A binder for this site has to solve a mixed chemical problem. The target, a PadR N-terminal domain-containing transcription regulator from the Terrabacteria group, presents an exposed leucine amid acidic and basic side chains. Covering the leucine is favorable in principle, but it also takes water away from polar neighbors, which then need new partners.

Target sequence: MVDREFFLGFIRIHILYHAQNEPIFGAEIARELGRHCYTITAGTLYPLLHRLQAEGYLESFPRVEQGKQRKYYRTTLKGSEMLNECRKQIRELVDEVLG

Starting binder, a 121-residue nanobody: QVQLVESGGGLVQAGDSLRLSCAASGLVSSIEEMGWFRQAPGREREFVASILWRLGTTYGTDSVKGRFAISRDNAKNTMYLQMNSLKPEDTAVYYCAARAEIGPDRTAIYWGQGTQVTVSS

Nothing here is measured in a lab; structures and outcomes are all computed predictions. Residues are numbered sequentially along each chain, without an antibody numbering scheme.

At the start, the binder surrounds target Leu77 with Glu33 from the first binding loop (CDR1), Phe37 from the framework, and Arg99 and Ile109 from CDR3. Salt bridges flank this patch: binder Glu32, Glu44, Arg99 and Asp105 pair with target Arg74, Lys88, Glu59 and Arg63, respectively.

Against the starting design, Ala97Ile/Ile109Met is predicted to bind worse. Both swaps are in CDR3. Ile97 rests against target Leu77, which alanine only grazes, and Met109 keeps its predecessor's contact with that leucine. However, binder Arg99 stops packing against target Leu77, and binder Thr107 against target Arg74. The added bulk may crowd its neighbors. Neither swap is kept.

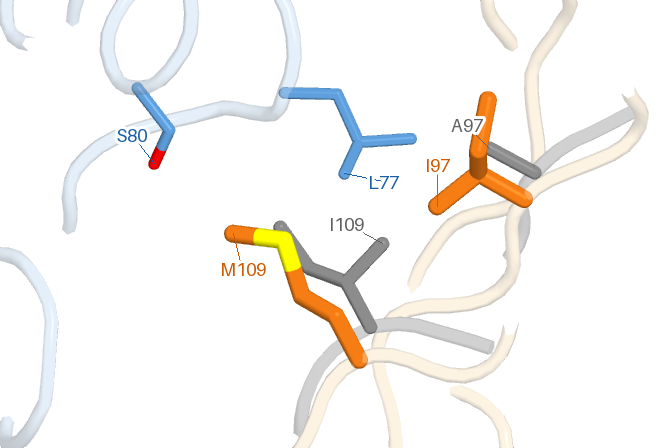
Ile109Met and Ala97Ile beside target Leu77 and Ser80, with old side chains in gray, new ones in orange and target residues in blue. These views use one predicted model apiece and draw its polar contacts as dashes; only those that persist from model to model count as bonds in the text.

The Ile102Val/Thr107Gln mutant outperforms the starting design in predicted binding. CDR3 position 102 has no lasting contact with the target either way. Nearby, Gln107 lies against target Arg74 as threonine does, and its longer, amide-tipped side chain adds a hydrogen bond to it. Binder Ala97 also settles against target Leu77, while binder Glu32 loses its salt bridge to target Arg74. The glutamine is the likelier contributor, though it is not tested alone. Both swaps carry forward into the best design so far.

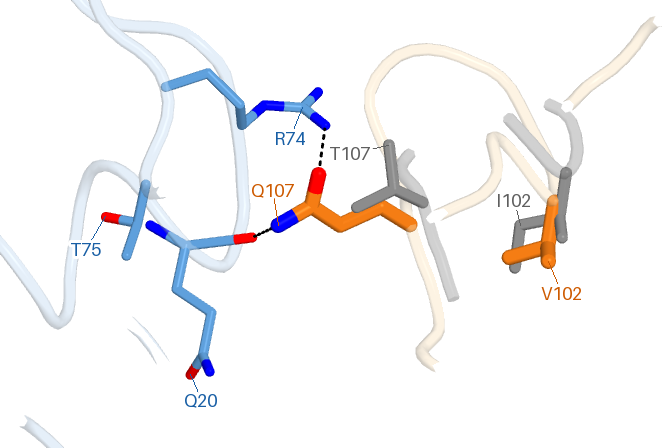
Thr107Gln and Ile102Val, with target Gln20, Arg74 and Thr75.

Glu33Tyr/Ile109Val is one to drop, with far worse predicted binding. Binder Glu33 lies against target Thr76 and Leu77 and hydrogen bonds to the leucine's backbone. Tyrosine preserves the packing but bonds to target Glu59 instead, while Val109 still touches target Leu77. The whole binder shifts, separating its Glu44 from target Lys88 and its Leu52 from target Glu59. A large ring is plausibly a poor substitute for a carboxylate that accepts a backbone hydrogen bond, although the valine may share the blame.

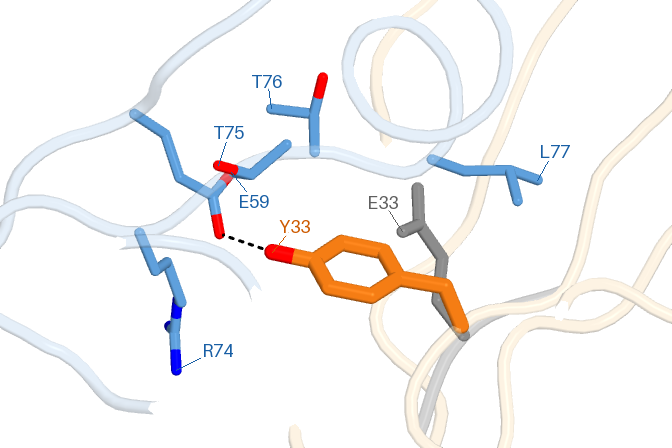
Glu33Tyr near target Glu59, Thr76 and Leu77, with the old binder laid onto the new pose.

Compared with the best design so far, Glu101Asp/Asp105Asn is computed to bind worse. In CDR3, either acid at position 101 forms a salt bridge with target Arg74. Asp105 touches target Pro23, pairs with target Arg63 and uses its backbone to hydrogen bond with target Arg74, whereas neutral Asn105 has only a hydrogen bond to that Arg63. Binder Glu32 regains its bridge to target Arg74, but binder Gln107 no longer packs there. The thinner contacts at position 105 may explain the decline, and both swaps are discarded.

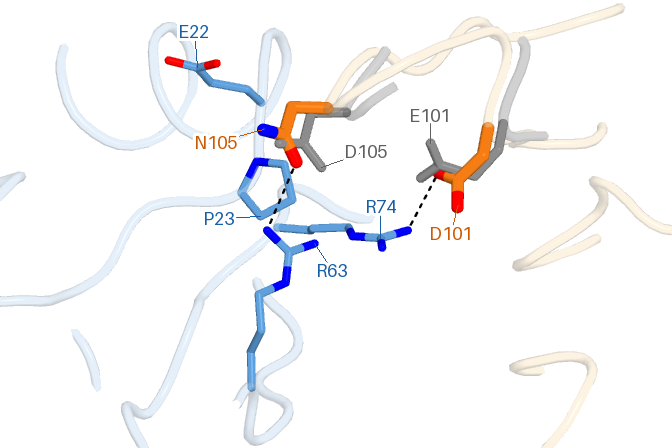
Asp105Asn and Glu101Asp, with target Glu22, Pro23, Arg63 and Arg74.

The Tyr59Phe/Arg99Tyr mutant's predicted binding falls far below that of the best design so far. Beforehand, Tyr59 in CDR2 rests on target Gly56. Binder Arg99, despite sitting near the like charge of target Arg74, pairs with target Glu59, hydrogen bonds to the backbone of target Thr75 and leans on target Leu77. The mutant cannot be placed reliably on the target, so its contacts are unknown. Losing arginine's combination of charge and reach is a reasonable suspect.

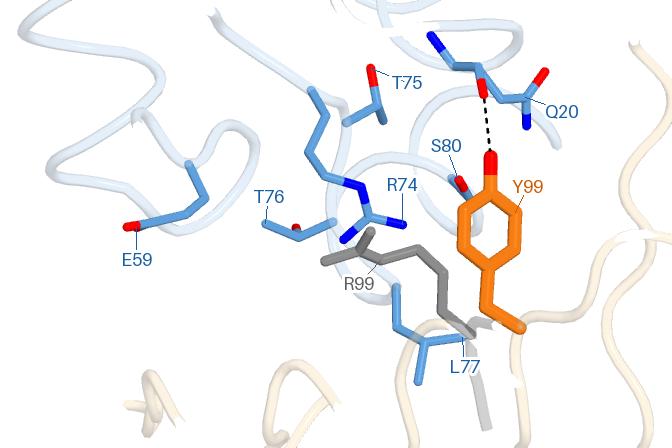
Arg99Tyr among target residues including Glu59, Arg74, Thr75 and Leu77.

Ser50Arg/Tyr59Phe/Arg99Ile is dropped, as it is expected to bind far worse. The small CDR2 Ser50, at the edge of target Leu77, becomes long and charged, the ring beside target Gly56 loses its hydroxyl, and Ile99 has no charge to offer target Glu59. No trustworthy arrangement of the complex emerges. Since this mutant and the previous one both alter positions 59 and 99, those effects cannot be separated.

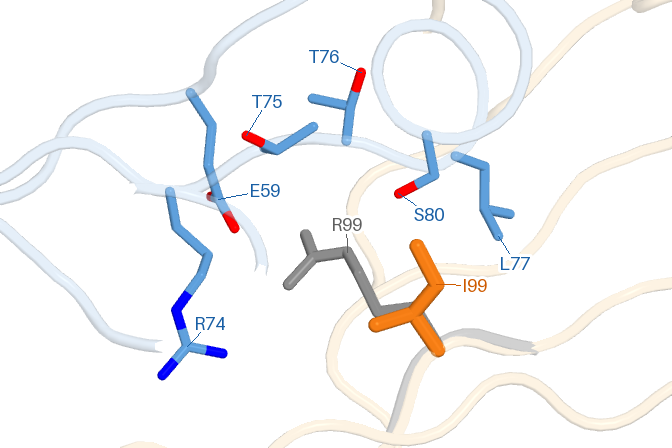
Arg99Ile, laid onto the earlier design's pose, near target Glu59, Arg74 and Leu77.

Set against the best design so far, Glu32Leu/Pro104Glu/Asp105Leu is predicted to bind better. In CDR1, Glu32 has no stable contact at this stage, while Leu32 lies against target Arg74. Leu105 gives up aspartate's salt bridge and backbone hydrogen bond but packs against target Pro23 and Arg63. Arginine has a hydrocarbon stem and a flat head, which may explain why leucines suit these spots. CDR3 position 104 has no steady partner before or after. Binder Arg106 now meets target Glu22, and binder Gln107 trades its hydrogen bond to target Arg74 for packing and a backbone-to-backbone bond with target Asn21. All three swaps carry forward and share the credit.

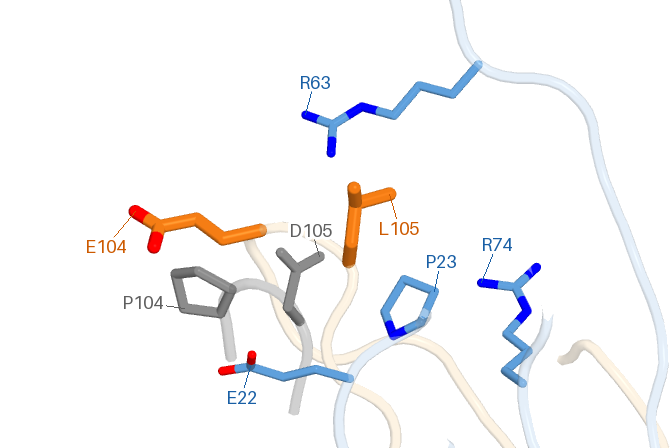
Asp105Leu and Pro104Glu, with target Glu22, Pro23, Arg63 and Arg74.

The Arg106Lys mutant parallels the best design so far in modelled binding. In CDR3, arginine both touches target Glu22 and forms a salt bridge with it, while lysine keeps only the packing. That bridge therefore seems to add little, perhaps because water competes well for both charges. Arg106 stays.

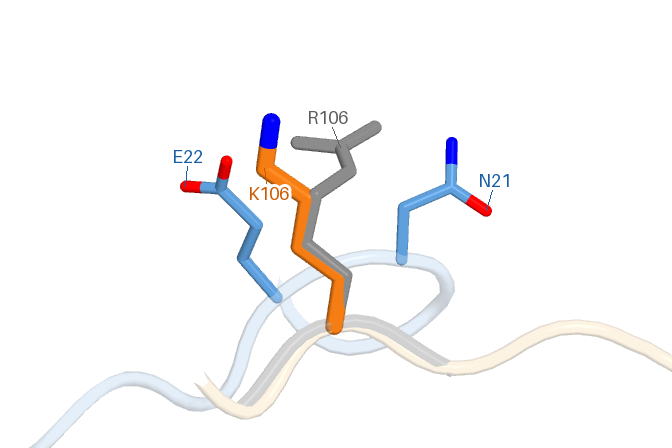
Arg106Lys beside target Asn21 and Glu22.

Leu32Ala/Leu52Ile/Leu105Phe is set aside, with worse predicted binding. Ala32 only skims target Glu59 and Arg74, giving up leucine's packing on the arginine, and Phe105 holds neither target Pro23 nor Arg63. Ile52 in CDR2 makes closer contact with target Glu59, and binder Gln107 gains packing on target Gln20, but these apparently do not compensate. Fit seems to matter at positions 32 and 105, beyond simply being nonpolar.

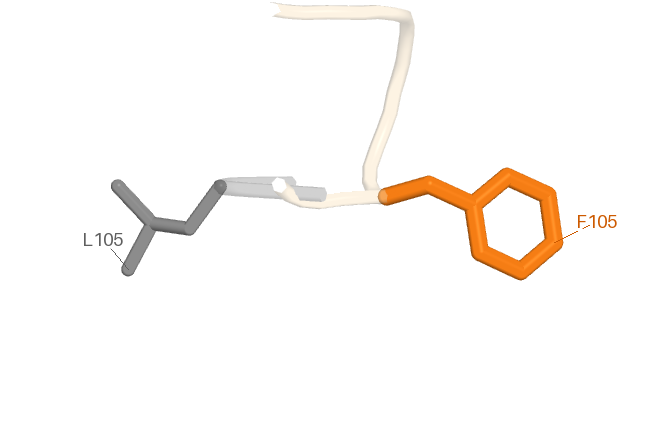
Leu105Phe, with the old binder laid onto the new pose and no target residue close enough to draw.

In predicted binding, Arg99His/Leu105Ile/Ile109Phe underperforms the best design so far by a wide margin. His99 touches target Leu77 and bonds to the backbone of target Thr75, but lacks arginine's bridge to target Glu59. Ile105 contacts target Glu22 in place of Pro23 and Arg63, and Phe109 spreads beyond target Leu77 to Gln20 and Ser80. Binder Glu101 and Gln107 both lose their hold on target Arg74, and the glutamine also loses its bond to target Thr75. Together, the swaps appear to disturb how CDR3 sits.

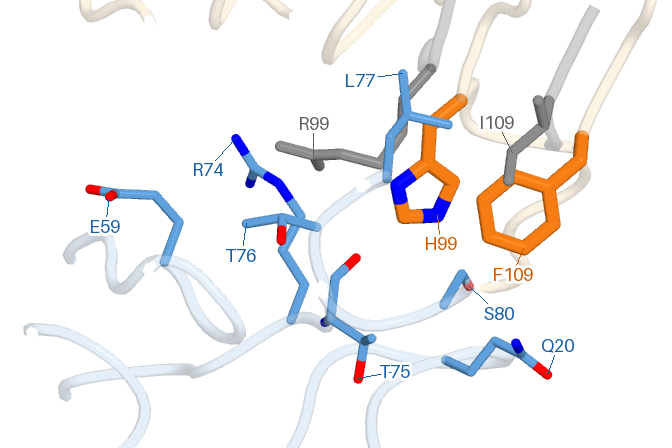
Arg99His and Ile109Phe among target residues including Gln20, Glu59, Leu77 and Ser80.

Glu33Tyr/Arg99Leu is discarded, its computed binding being far worse. Tyr33 again exchanges the bond to target Leu77's backbone for one to target Glu59. Leu99 packs against target Leu77 and Ser80 but cannot pair with that glutamate. Some new packing appears elsewhere, yet binder Phe47, Glu101 and Leu105 lose contacts with target Glu81, Arg74 and Pro23, respectively. Extra nonpolar contact seems unable to replace the polar interactions at the center.

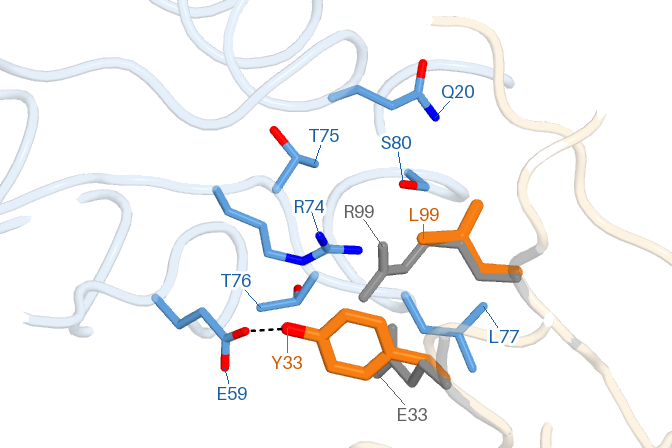
Arg99Leu and Glu33Tyr near target Glu59, Thr76, Leu77 and Ser80, with the old binder laid onto the new pose.

Relative to the best design so far, Glu101Gln/Arg106Lys/Gln107Tyr is predicted to bind far worse. Gln101 loses the bridge to target Arg74, and Lys106 only brushes target Asn21 and Glu22. Binder Gln107 hydrogen bonds to the target backbone at Gln20, Asn21 and Thr75, whereas tyrosine merely rests against target Pro23 and Arg74. Because Arg106Lys alone is about neutral, suspicion falls on the other swaps, particularly the one that removes those backbone bonds.

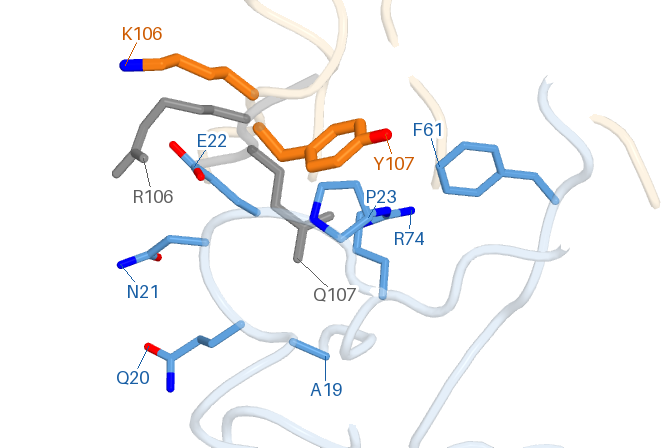
Gln107Tyr and Arg106Lys among target residues including Gln20, Asn21, Glu22, Pro23 and Arg74.

The Leu32Met/Arg99Gly mutant's expected binding lags far behind the best design so far. A flexible methionine replaces the leucine lying on target Arg74, and glycine removes the entire side chain that contacts target Glu59, Thr76 and Leu77. The resulting pose is too uncertain to read. A gap at the center and a floppier CDR3 are plausible causes, though the methionine's part is unknown.

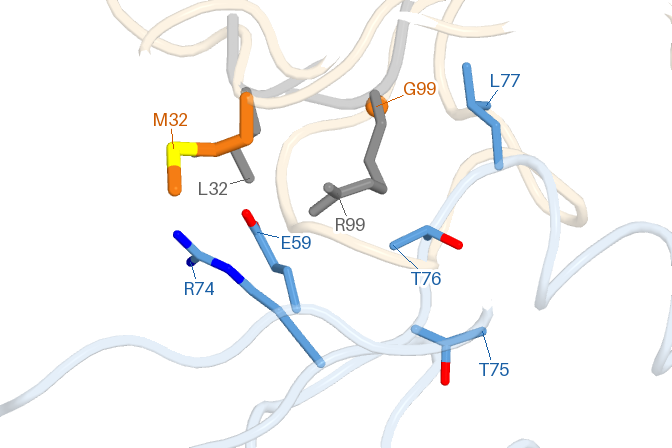
Leu32Met and Arg99Gly, laid onto the earlier design's pose, near target Glu59, Arg74 and Leu77.

Ser50Ala/Leu105Ile/Ile109Arg is dropped, with far worse modelled binding. Beforehand, Ser50 grazes target Leu77, Ile109 packs against it, and Leu105 covers target Pro23 and Arg63. The mutant has no dependable placement, so chemistry is the only guide. Arg109 would put a charge against the target's leucine, and isoleucine's branch near the backbone may fit position 105 poorly.

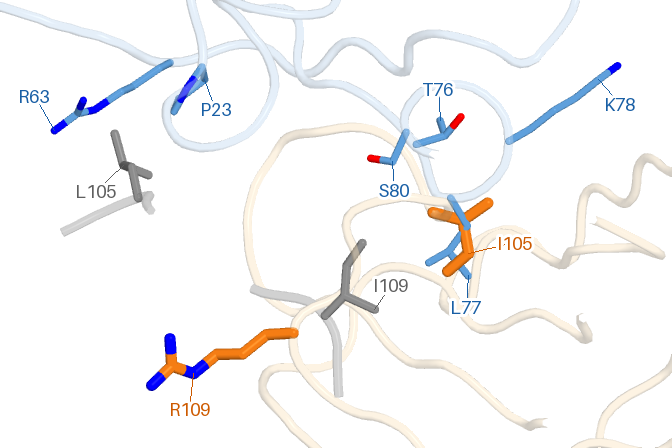
Leu105Ile and Ile109Arg, laid onto the earlier design's pose, near target Pro23, Arg63 and Leu77.

Against the best design so far, Ser29Asp is about equivalent in predicted binding. Neither side chain at this CDR1 position makes a lasting contact with the target, so the new charge presumably faces water. The serine is retained.

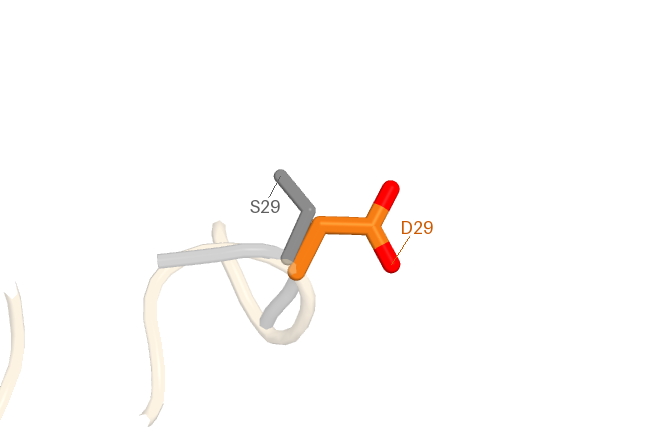
Ser29Asp, with no target residue close enough to draw.

The Glu101Leu mutant outperforms the best design so far in predicted binding, and the swap is kept. Glu101 forms a salt bridge with target Arg74, while leucine scarcely reaches it, so the contacts do not explain the gain. One possibility is that the glutamate costs more to strip of water than its bridge repays. The result also suggests that losing this bridge is not what undermines Glu101Gln/Arg106Lys/Gln107Tyr.

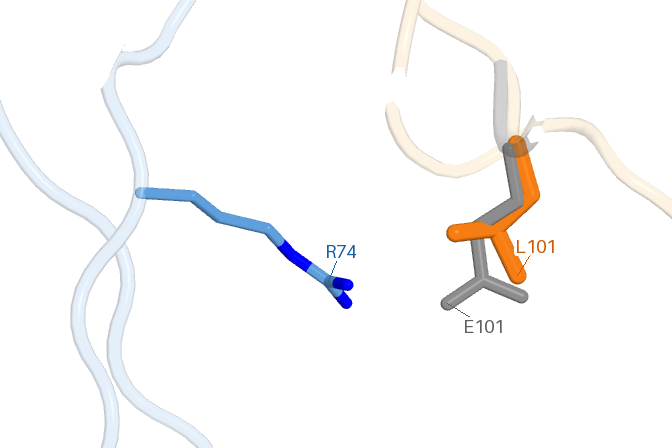
Glu101Leu beside target Arg74.

The best design overall carries Glu32Leu/Glu101Leu/Ile102Val/Pro104Glu/Asp105Leu/Thr107Gln. It is predicted to bind far better than the start, with a confidently modelled interface.

Final sequence: QVQLVESGGGLVQAGDSLRLSCAASGLVSSILEMGWFRQAPGREREFVASILWRLGTTYGTDSVKGRFAISRDNAKNTMYLQMNSLKPEDTAVYYCAARALVGELRQAIYWGQGTQVTVSS

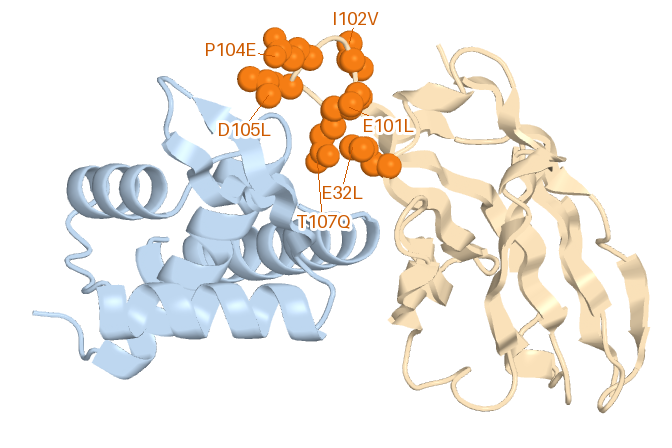
The whole final complex, with the target in pale blue, the binder in pale orange and side chains that differ from the start as orange spheres.

The predictions favor a binder that encloses target Leu77 with nonpolar Phe37, Ala97 and Ile109, joined by two charged residues: Glu33 to bond with the target backbone, and Arg99 to reach target Glu59. The framework extends this interface, with binder Phe47 against target Lys78 and Glu81, and binder Glu44 and Arg45 paired with target Lys88 and Glu81, though no swap tests these.

Around that center, the predictions favor a glutamine at binder position 107 that hydrogen bonds to the target backbone, and leucines at 32 and 105 that lie against target Arg74, Arg63 and Pro23. Leucine is also preferred to glutamate at 101. Salt bridges vary in value: binder Glu104 ends up paired with target Arg63, but those made by binder Glu101 and Arg106 appear dispensable.

The changes to avoid are replacing binder Arg99, putting tyrosine at 33 or 107, and moving away from Ile109 or Leu105. Every such mutant is predicted to bind worse, although each carries other swaps, so these warnings rest on the overall pattern and the lost contacts.